# Fitting a minibinder to a strand and an acidic loop of a DUF1643 protein

A binder at this site faces two kinds of chemistry side by side. A β-strand offers backbone hydrogen bonds, which demand precise alignment, while a nearby loop mixes small nonpolar side chains with aspartates, which are costly to shield from water. The target is a DUF1643 domain-containing protein from Pseudomonadota, and the binder has 91 residues. All structures and binding effects here are computed, not measured.

Target sequence: MSAVENQKTAVLSGCNLYRYELIRGDLSDPLVFIMLNPSTADADVDDDTIESCLRFVKANGKTGLVVYNLYALRSTSPKGLWTSEDPVGVENDKHLSEAAKNYKNIVCAWGVNARDDRVQEVVSLLKSNGANLLCIGKNKHGSPMHPLYKKAKPLEMAWDVDS

Starting binder: QERPPVVSSEREPGETFSRFADGSYELIVTKAALRALLRARGLSEGPRAQVELALARFRALLAARGVEVPWIRVTADEERIVITLHAQVAR

Structure prediction before any mutation:
Amino acid sequence: MSAVENQKTAVLSGCNLYRYELIRGDLSDPLVFIMLNPSTADADVDDDTIESCLRFVKANGKTGLVVYNLYALRSTSPKGLWTSEDPVGVENDKHLSEAAKNYKNIVCAWGVNARDDRVQEVVSLLKSNGANLLCIGKNKHGSPMHPLYKKAKPLEMAWDVDS
Amino acid sequence: QERPPVVSSEREPGETFSRFADGSYELIVTKAALRALLRARGLSEGPRAQVELALARFRALLAARGVEVPWIRVTADEERIVITLHAQVAR
């Protein structure tokens, strides 16, 4: 038994506008996602997206869930994200770099709304730190599918910005 | 697992705020205490309100001490919310 099964963790900015990391379950063999930005899920609160991620955790026989984002700004809509002066958050790349060092496989799952320049920055950062990138599937223009409303399945599909 | 020594603790029913020798801070607060405070104020007692109240309390305690907060870790289980600030290096 590595961790308390009912513990829920989040890493937040001091101003509470950003969520850099969200954890459920234990970290002995977690499923790791990078999505667009945090919505309403928090340290002790799950939303539909996190519930979907947890179904993938079970389907893949993993022990827990770790979630990161391209943009750490908490927002319920993309409009709120793009009207911000800093949607990324000053500590987000530090947390992403540590994720790439700590976790072999990372599931890209940010959907269709990510900006190309930010995607390229994060992909470069993850690969330079040794991460292997996977996805649930690919949308029409090549972006990695978001987990919401998707049937949970074993995750074997590689993802790359050029694939 | 070793922790740095506690330098000081401030205790109230259902709440402990501690400073450690390495400069880190911790607030431990029970969900029962948070629900009682929310109820007394006529507010929602759900988990989001509990986390927000705990965060507001922690930030007030740090603000009173002039401590900058780049990021914090919040952990919740069935009984408690634990908030920690990693040690800050003065230069």

The binder's fourth strand initially pairs with the target from Lys8 to Leu12, while its helices reach the loop from Thr40 to Val45. Each mutant is compared with its parent, the best design up to that point.

## L43A and A76P

Binder Leu43, in a loop, has no lasting target contact. Ala76, in the fourth strand, forms a backbone hydrogen bond with target Lys8 and rests against Asp44. If the binder takes on L43A and A76P, its predicted engagement is enhanced, and this mutant becomes the parent.

Ala43 also stays clear of the target. Pro76 loses the hydrogen bond but fits against Lys8, Ala43 and Asp44 of the target, and binder Val74 gains a hydrogen bond from its backbone to target Thr9. The ring may brace the strand, though L43A could contribute indirectly.

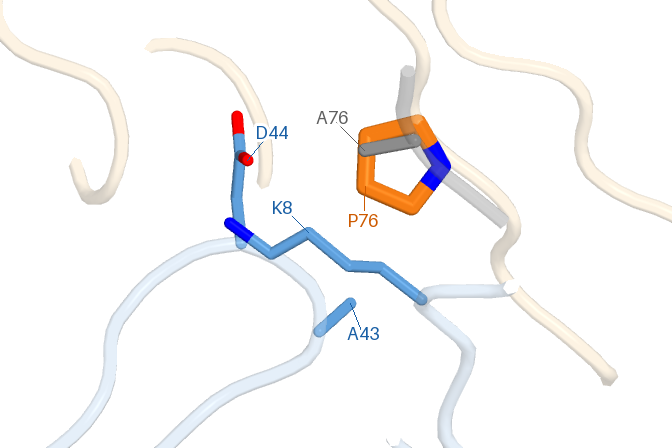
A76P beside target Lys8, Ala43 and Asp44, with the old side chain gray, the new one orange and target residues blue. The close-ups each come from a single predicted structure, whose polar contacts are dashed; the text goes by what most predictions agree on, which may be fewer bonds.

## R48P and V74I

Arg48, in the binder's second helix, hydrogen-bonds to the backbone of target Thr40 and forms a salt bridge with Asp42, but lies near the like-charged target Arg74. Binder Val74 pairs with target Ala10 and touches Ala43. The R48P/V74I form is predicted to perform on a par with the parent, which stays.

Pro48 rests on target Val45, and Ile74 packs against Ala10, Leu12 and Ala43. Added nonpolar contact may offset the lost polar bonds.

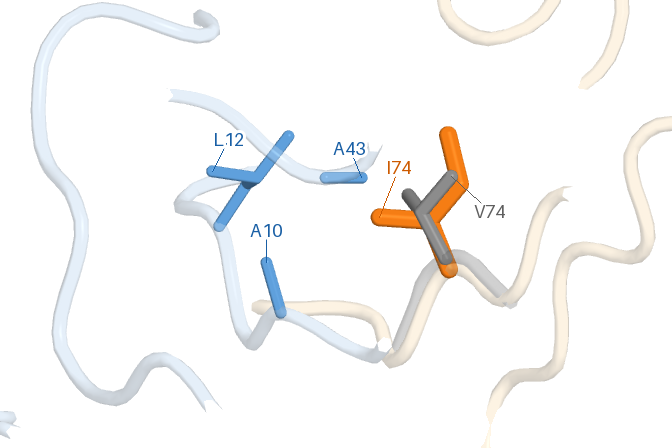
V74I with target Ala10, Leu12 and Ala43.

## I72V and R73A

In the binder's pairing strand, Ile72 shares a backbone hydrogen bond with target Leu12, and Arg73 forms a salt bridge with target Glu21. With I72V and R73A, predicted binding gets far worse.

No reliable bound arrangement emerges. Removing the charge pair while trimming its neighbor plausibly leaves the strand poorly anchored.

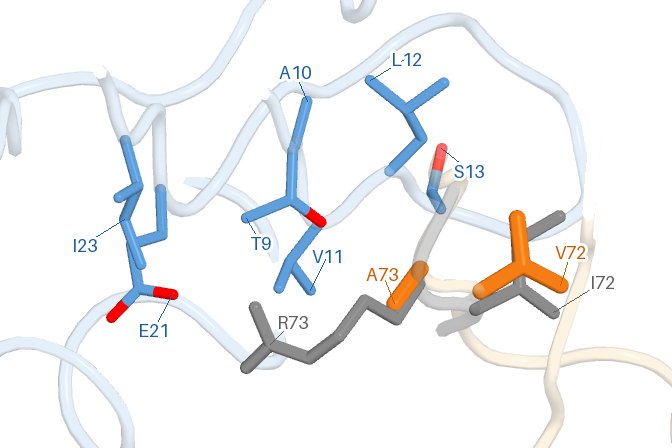
I72V and R73A laid onto the parent's pose, near target Leu12 and Glu21.

## R48Y and V51L

Binder Arg48 engages target Thr40 and Asp42, while Val51, a helical turn away, only grazes Asp44. Given R48Y and V51L, modelled binding stays level, and the parent is retained.

Tyr48 keeps the hydrogen bond to Thr40 and leans on Val45, while Leu51 reaches Asp42. The salt bridge appears dispensable here, perhaps because repulsion from target Arg74 disappears with it.

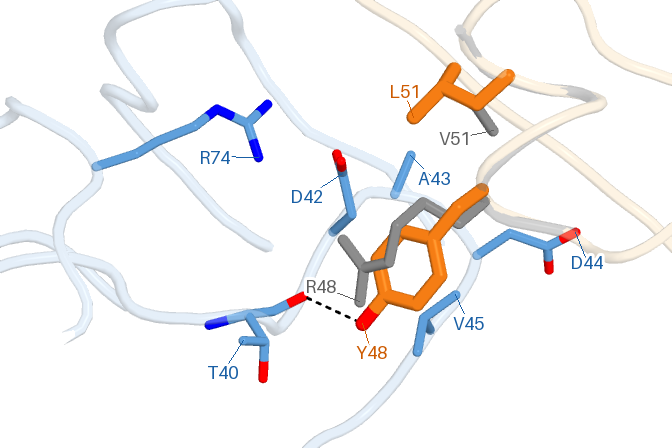
R48Y and V51L near target Thr40, Asp42 and Val45.

## E52H and V69N

Binder Glu52, in the second helix, brushes target Asn16, and Val69, in the loop before the pairing strand, lies against target Gly14. From what the model says, E52H with V69N likely diminishes binding greatly.

His52 makes only glancing contacts, and Asn69 leaves the target. The binder shifts, losing the salt bridge from its Lys31 to target Asp44, so the damage may come from disturbed seating overall.

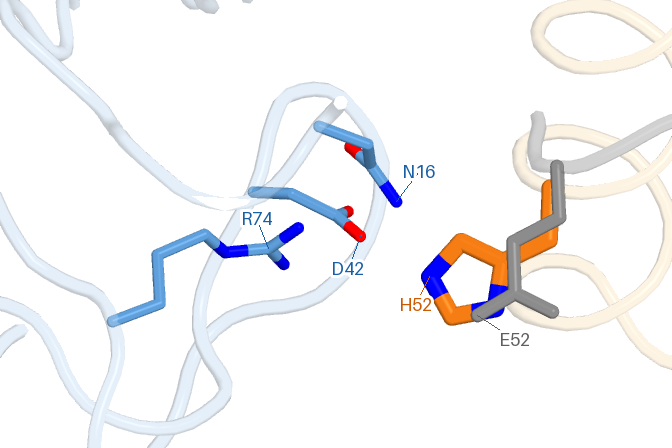
E52H near target Asn16, Asp42 and Arg74.

## V69T and P76Q

Binder Val69 covers target Gly14, and Pro76 sits among target Lys8, Ala43 and Asp44. The binder with V69T and P76Q is a far weaker predicted hit than the parent.

Thr69 hydrogen-bonds through its backbone to Gly14, and Gln76 bonds to the backbones of Lys8 and Ala43. However, the links from binder Lys31 to Asp44 and binder Val74 to Thr9 vanish. The new bonds apparently do not repay those losses.

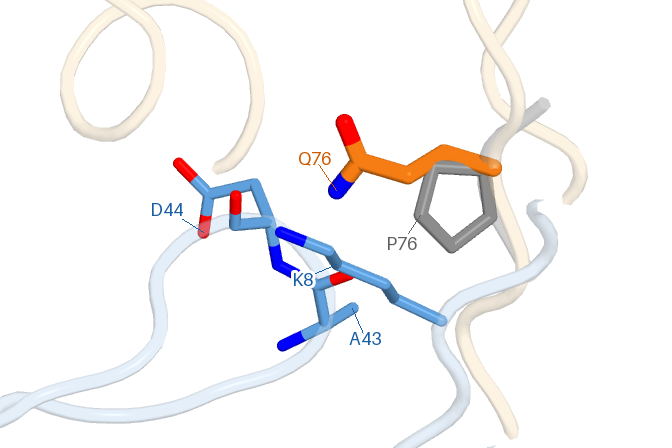
P76Q with target Lys8, Ala43 and Asp44.

## K31V and P76V

Lys31, in the binder's first helix, pairs with target Asp44, which binder Pro76 also touches. If the binder adopts K31V and P76V, its engagement will likely be impaired.

Val31 loses contact. Val76 restores the backbone bond to target Lys8, but packs only on Ala43, and binder Val74 again releases Thr9. Depriving Asp44 of its positive partner is one plausible cost.

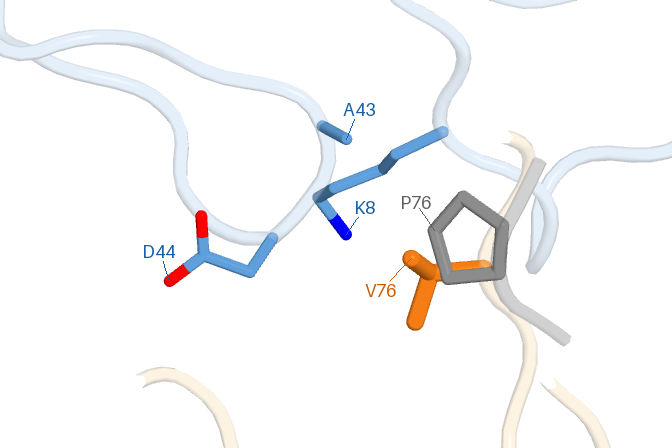
P76V with target Lys8, Ala43 and Asp44.

## R59S and I72L

Binder Arg59, in the second helix, hydrogen-bonds to the backbone of target Gly14, and Ile72 pairs with target Leu12. The R59S/I72L form is computed to perform better than the parent and replaces it.

Ser59 scarcely reaches Gly14, and Leu72 keeps the same backbone bond. These contacts do not explain the gain.

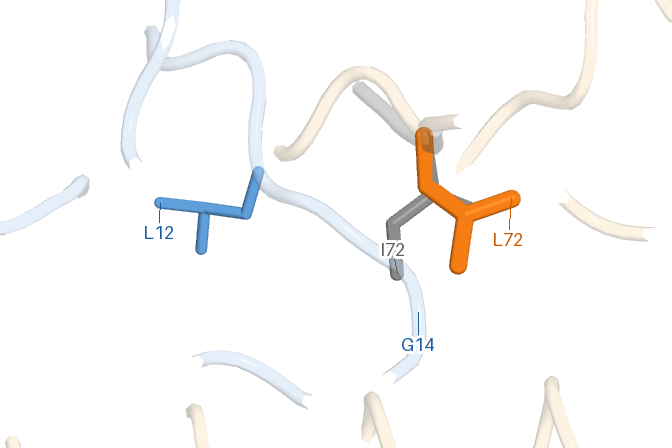
I72L beside target Leu12 and Gly14.

## L55I and V74G

Binder Leu55, in the second helix, rests on target Asn16, while Val74 bonds to target Thr9 and Ala10 and touches Ala43. When it comes to L55I and V74G, predicted binding gets much worse.

The complex has no dependable pose. Glycine removes packing and loosens strands, while isoleucine suits helices less than leucine does, so either could be responsible.

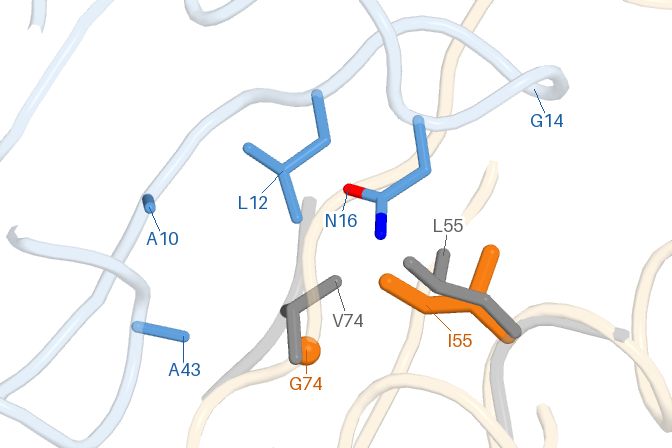
V74G and L55I laid onto the parent's pose, near target Ala10, Leu12, Asn16 and Ala43.

## K31R and V74T

Binder Lys31 supplies the charge opposite target Asp44, and Val74 presents a nonpolar side chain to target Ala43. Given K31R and V74T, expected binding drops sharply.

Arg31 preserves the salt bridge, and Thr74 still contacts Ala10 and Ala43, but binder residues 74 and 75 both lose their hydrogen bonds to target Thr9. A hydroxyl so near the backbone may fit poorly, although arginine's bulk could also matter.

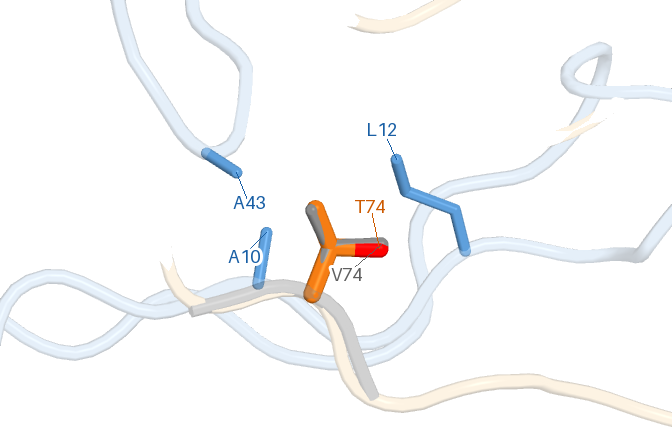
V74T with target Ala10, Leu12 and Ala43.

## R48M and P76I

Binder Arg48 bonds to target Thr40 and lies along Val45, while Pro76 nestles against target Lys8, Ala43 and Asp44. According to the model, R48M with P76I likely diminishes binding.

Met48 makes only faint contact. Ile76 regains the Lys8 backbone bond, and once more binder Val74 loses its bond to Thr9. The strand seems to settle differently without proline.

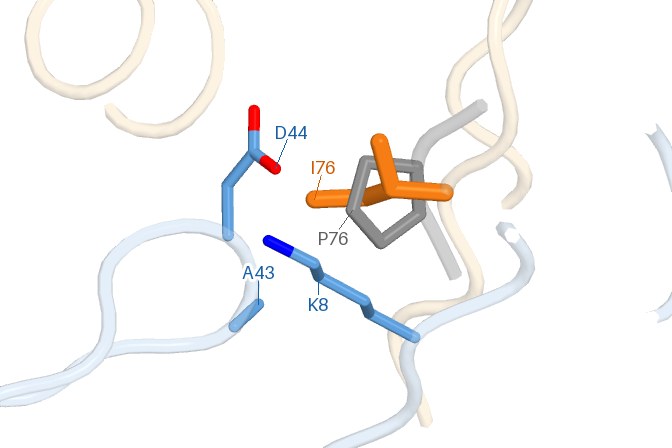
P76I with target Lys8, Ala43 and Asp44.

## S59V and Q88R

Binder Ser59 only skims target Gly14, and Gln88, in the terminal loop, has no persistent target contact. The binder with S59V and Q88R is a stronger predicted hit and becomes the parent.

Val59 now packs against Gly14, whose lack of a side chain lets a compact nonpolar group approach closely. Arg88 remains off the interface, though its charge might help at a distance.

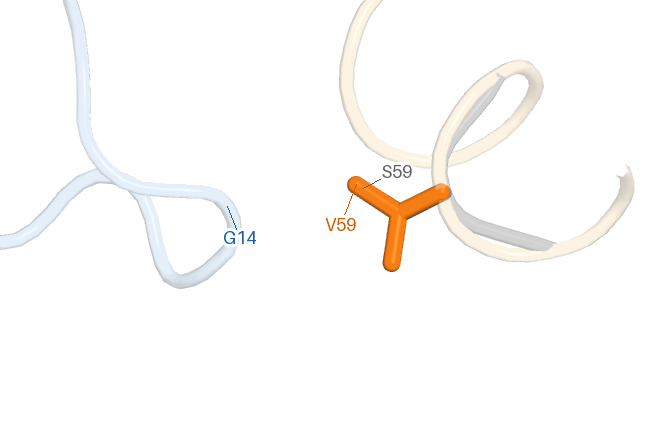
S59V beside target Gly14.

## V51F and E52R

In the binder's second helix, Val51 lightly touches target Leu12 and Asp44, and Glu52 grazes Asn16. If the binder takes on V51F and E52R, its engagement is expected to be impaired.

Phe51 spreads across target Leu12, Asn16, Asp42 and Ala43, while Arg52 remains marginal. Binder Thr75 stops packing on target Thr9. The ring may crowd the site or shield polar groups from water.

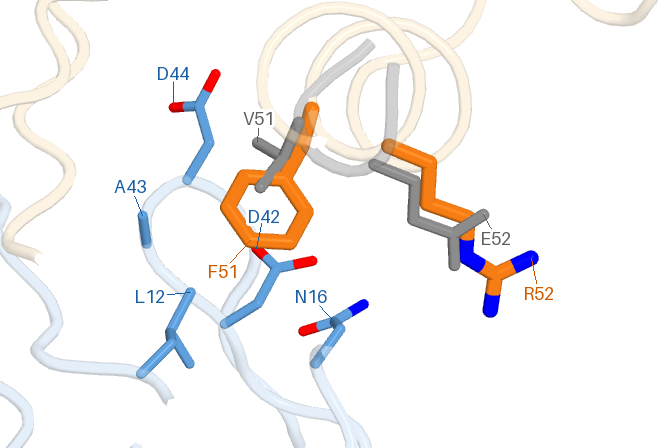
V51F and E52R near target Leu12, Asn16, Asp42 and Ala43.

## V69T and P70D

In the loop before the binder's pairing strand, Val69 now only brushes target Gly14, and Pro70 touches Glu91 on a target helix. The V69T/P70D form performs on a par with the parent in the prediction and is not kept.

Thr69 stays peripheral, and Asp70 contacts Glu91 despite their like charges, perhaps because water screens them. This tolerance of V69T points toward P76Q as the earlier liability, although the parents differ.

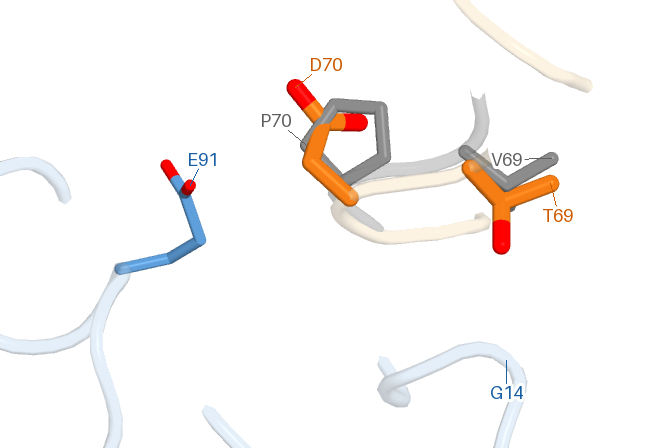
P70D and V69T with target Gly14 and Glu91.

## R48W and P76H

Binder Arg48 holds target Thr40 and Val45, and Pro76 contacts target Lys8, Ala43 and Asp44. With R48W and P76H, computed binding gets far worse.

Trp48 abandons its loop contacts for target Arg74. His76 bonds to the Lys8 backbone but leaves Ala43, and binder Val74 loses Thr9. Both rings may be too large for their places.

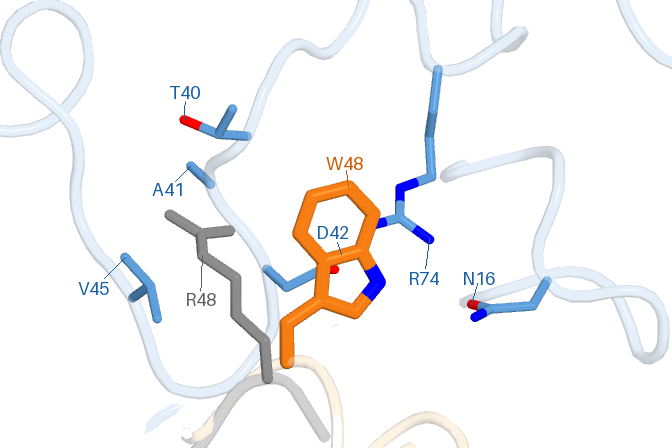
R48W near target Thr40, Asp42, Val45 and Arg74.

## K31L and L72I

Binder Lys31 forms the salt bridge with target Asp44, and Leu72 pairs with target Leu12. Given K31L and L72I, predicted binding drops steeply.

Ile72 retains the backbone bond, but Leu31 offers Asp44 nothing. The missing charge is the clearest suspect, though this mutant also reverses an earlier retained substitution.

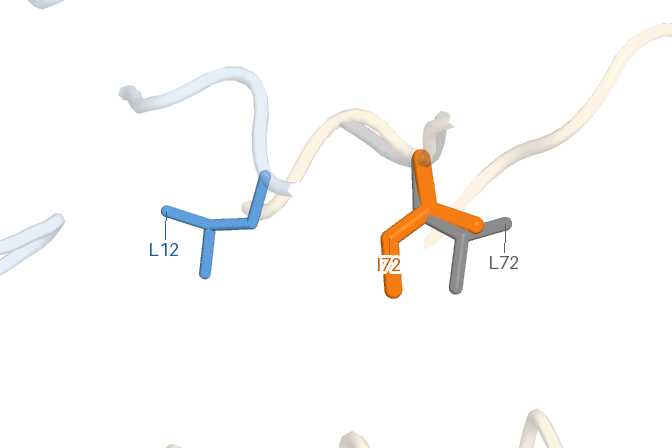
L72I beside target Leu12.

## P70V and V74Q

Binder Pro70 touches target Glu91, while Val74 bonds to target Thr9 and Ala10 and packs on Leu12 and Ala43. The model suggests that P70V with V74Q has little effect on binding, so the parent stands.

Both new residues preserve those contacts. Unlike threonine, glutamine carries its polar group at the end of a flexible chain, which may let it pack while keeping the amide hydrated.

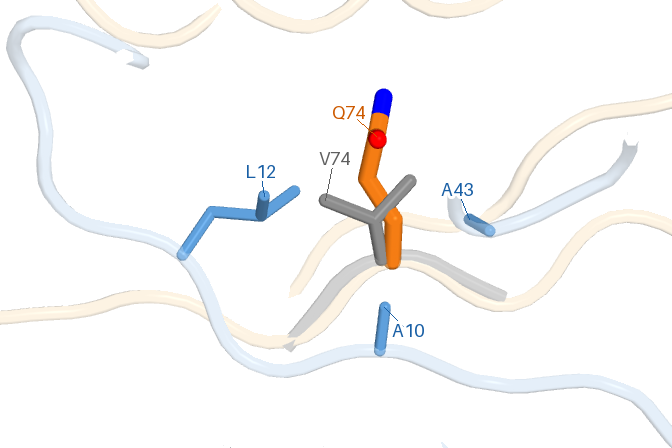
V74Q with target Ala10, Leu12 and Ala43.

## V51E and L72K

Binder Val51 lies loosely near target Leu12 and Asp44, and Leu72 hydrogen-bonds to the Leu12 backbone. The binder with V51E and L72K is a much weaker predicted hit than the parent.

Glu51 bonds to the backbone of target Ala43 but approaches the negative Asp42. Lys72 adds hydrogen bonds to target Ser13, Gly14 and Asn16, while binder Arg48 and Val59 lose their packing. Repulsion and partly buried charges probably outweigh the new bonds.

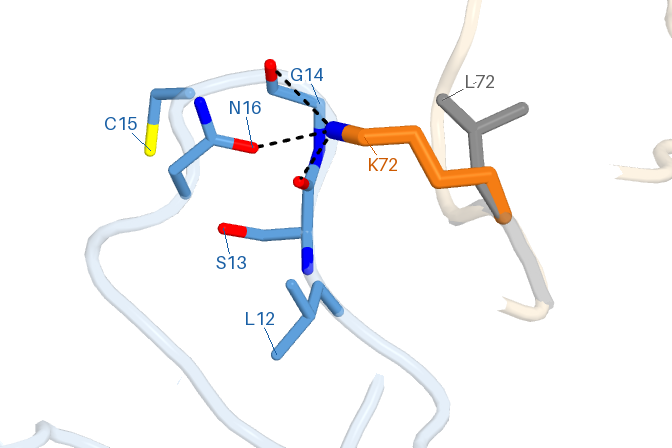
L72K near target Leu12, Ser13, Gly14 and Asn16.

## What this target asks of a binder

The best design carries L43A, R59V, I72L, A76P and Q88R. It is predicted to bind far better than the starting design, with a confidently modelled interface.

Final binder: QERPPVVSSEREPGETFSRFADGSYELIVTKAALRALLRARGASEGPRAQVELALARFVALLAARGVEVPWLRVTPDEERIVITLHARVAR

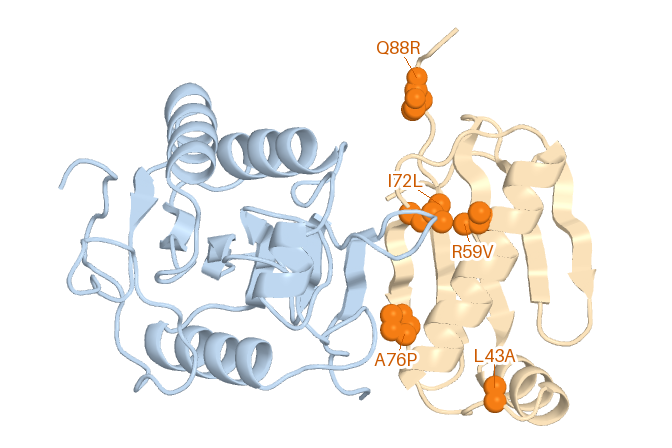
The final complex, with the target pale blue, the binder pale orange and side chains that differ from the start as orange spheres.

Because substitutions came in pairs, individual preferences remain inferences. The predictions favor a binder strand aligned with target Thr9 to Leu12, with leucine at 72, arginine at 73 opposite target Glu21, and valine, isoleucine or glutamine at 74. Proline is favored at 76: every replacement recovered the bond to target Lys8, lost the bond from binder Val74 to Thr9, and belonged to a poorer mutant. Binder Trp71, against target Val11, Tyr20, Glu91 and His95, and Thr75, bonded to Thr9, are part of the interface but were never varied.

In the binder's helices, the predictions favor lysine at 31 facing target Asp44, valine at 59 over Gly14, and a modest aliphatic residue at 51. Position 48 accepts arginine, tyrosine or proline, all of which can rest on target Val45, and loop position 70 is tolerant. The predictions argue against glycine or threonine at 74, lysine at 72, an acid or a bulky ring at 51, and extra hydrogen bonds gained at the expense of the existing fit.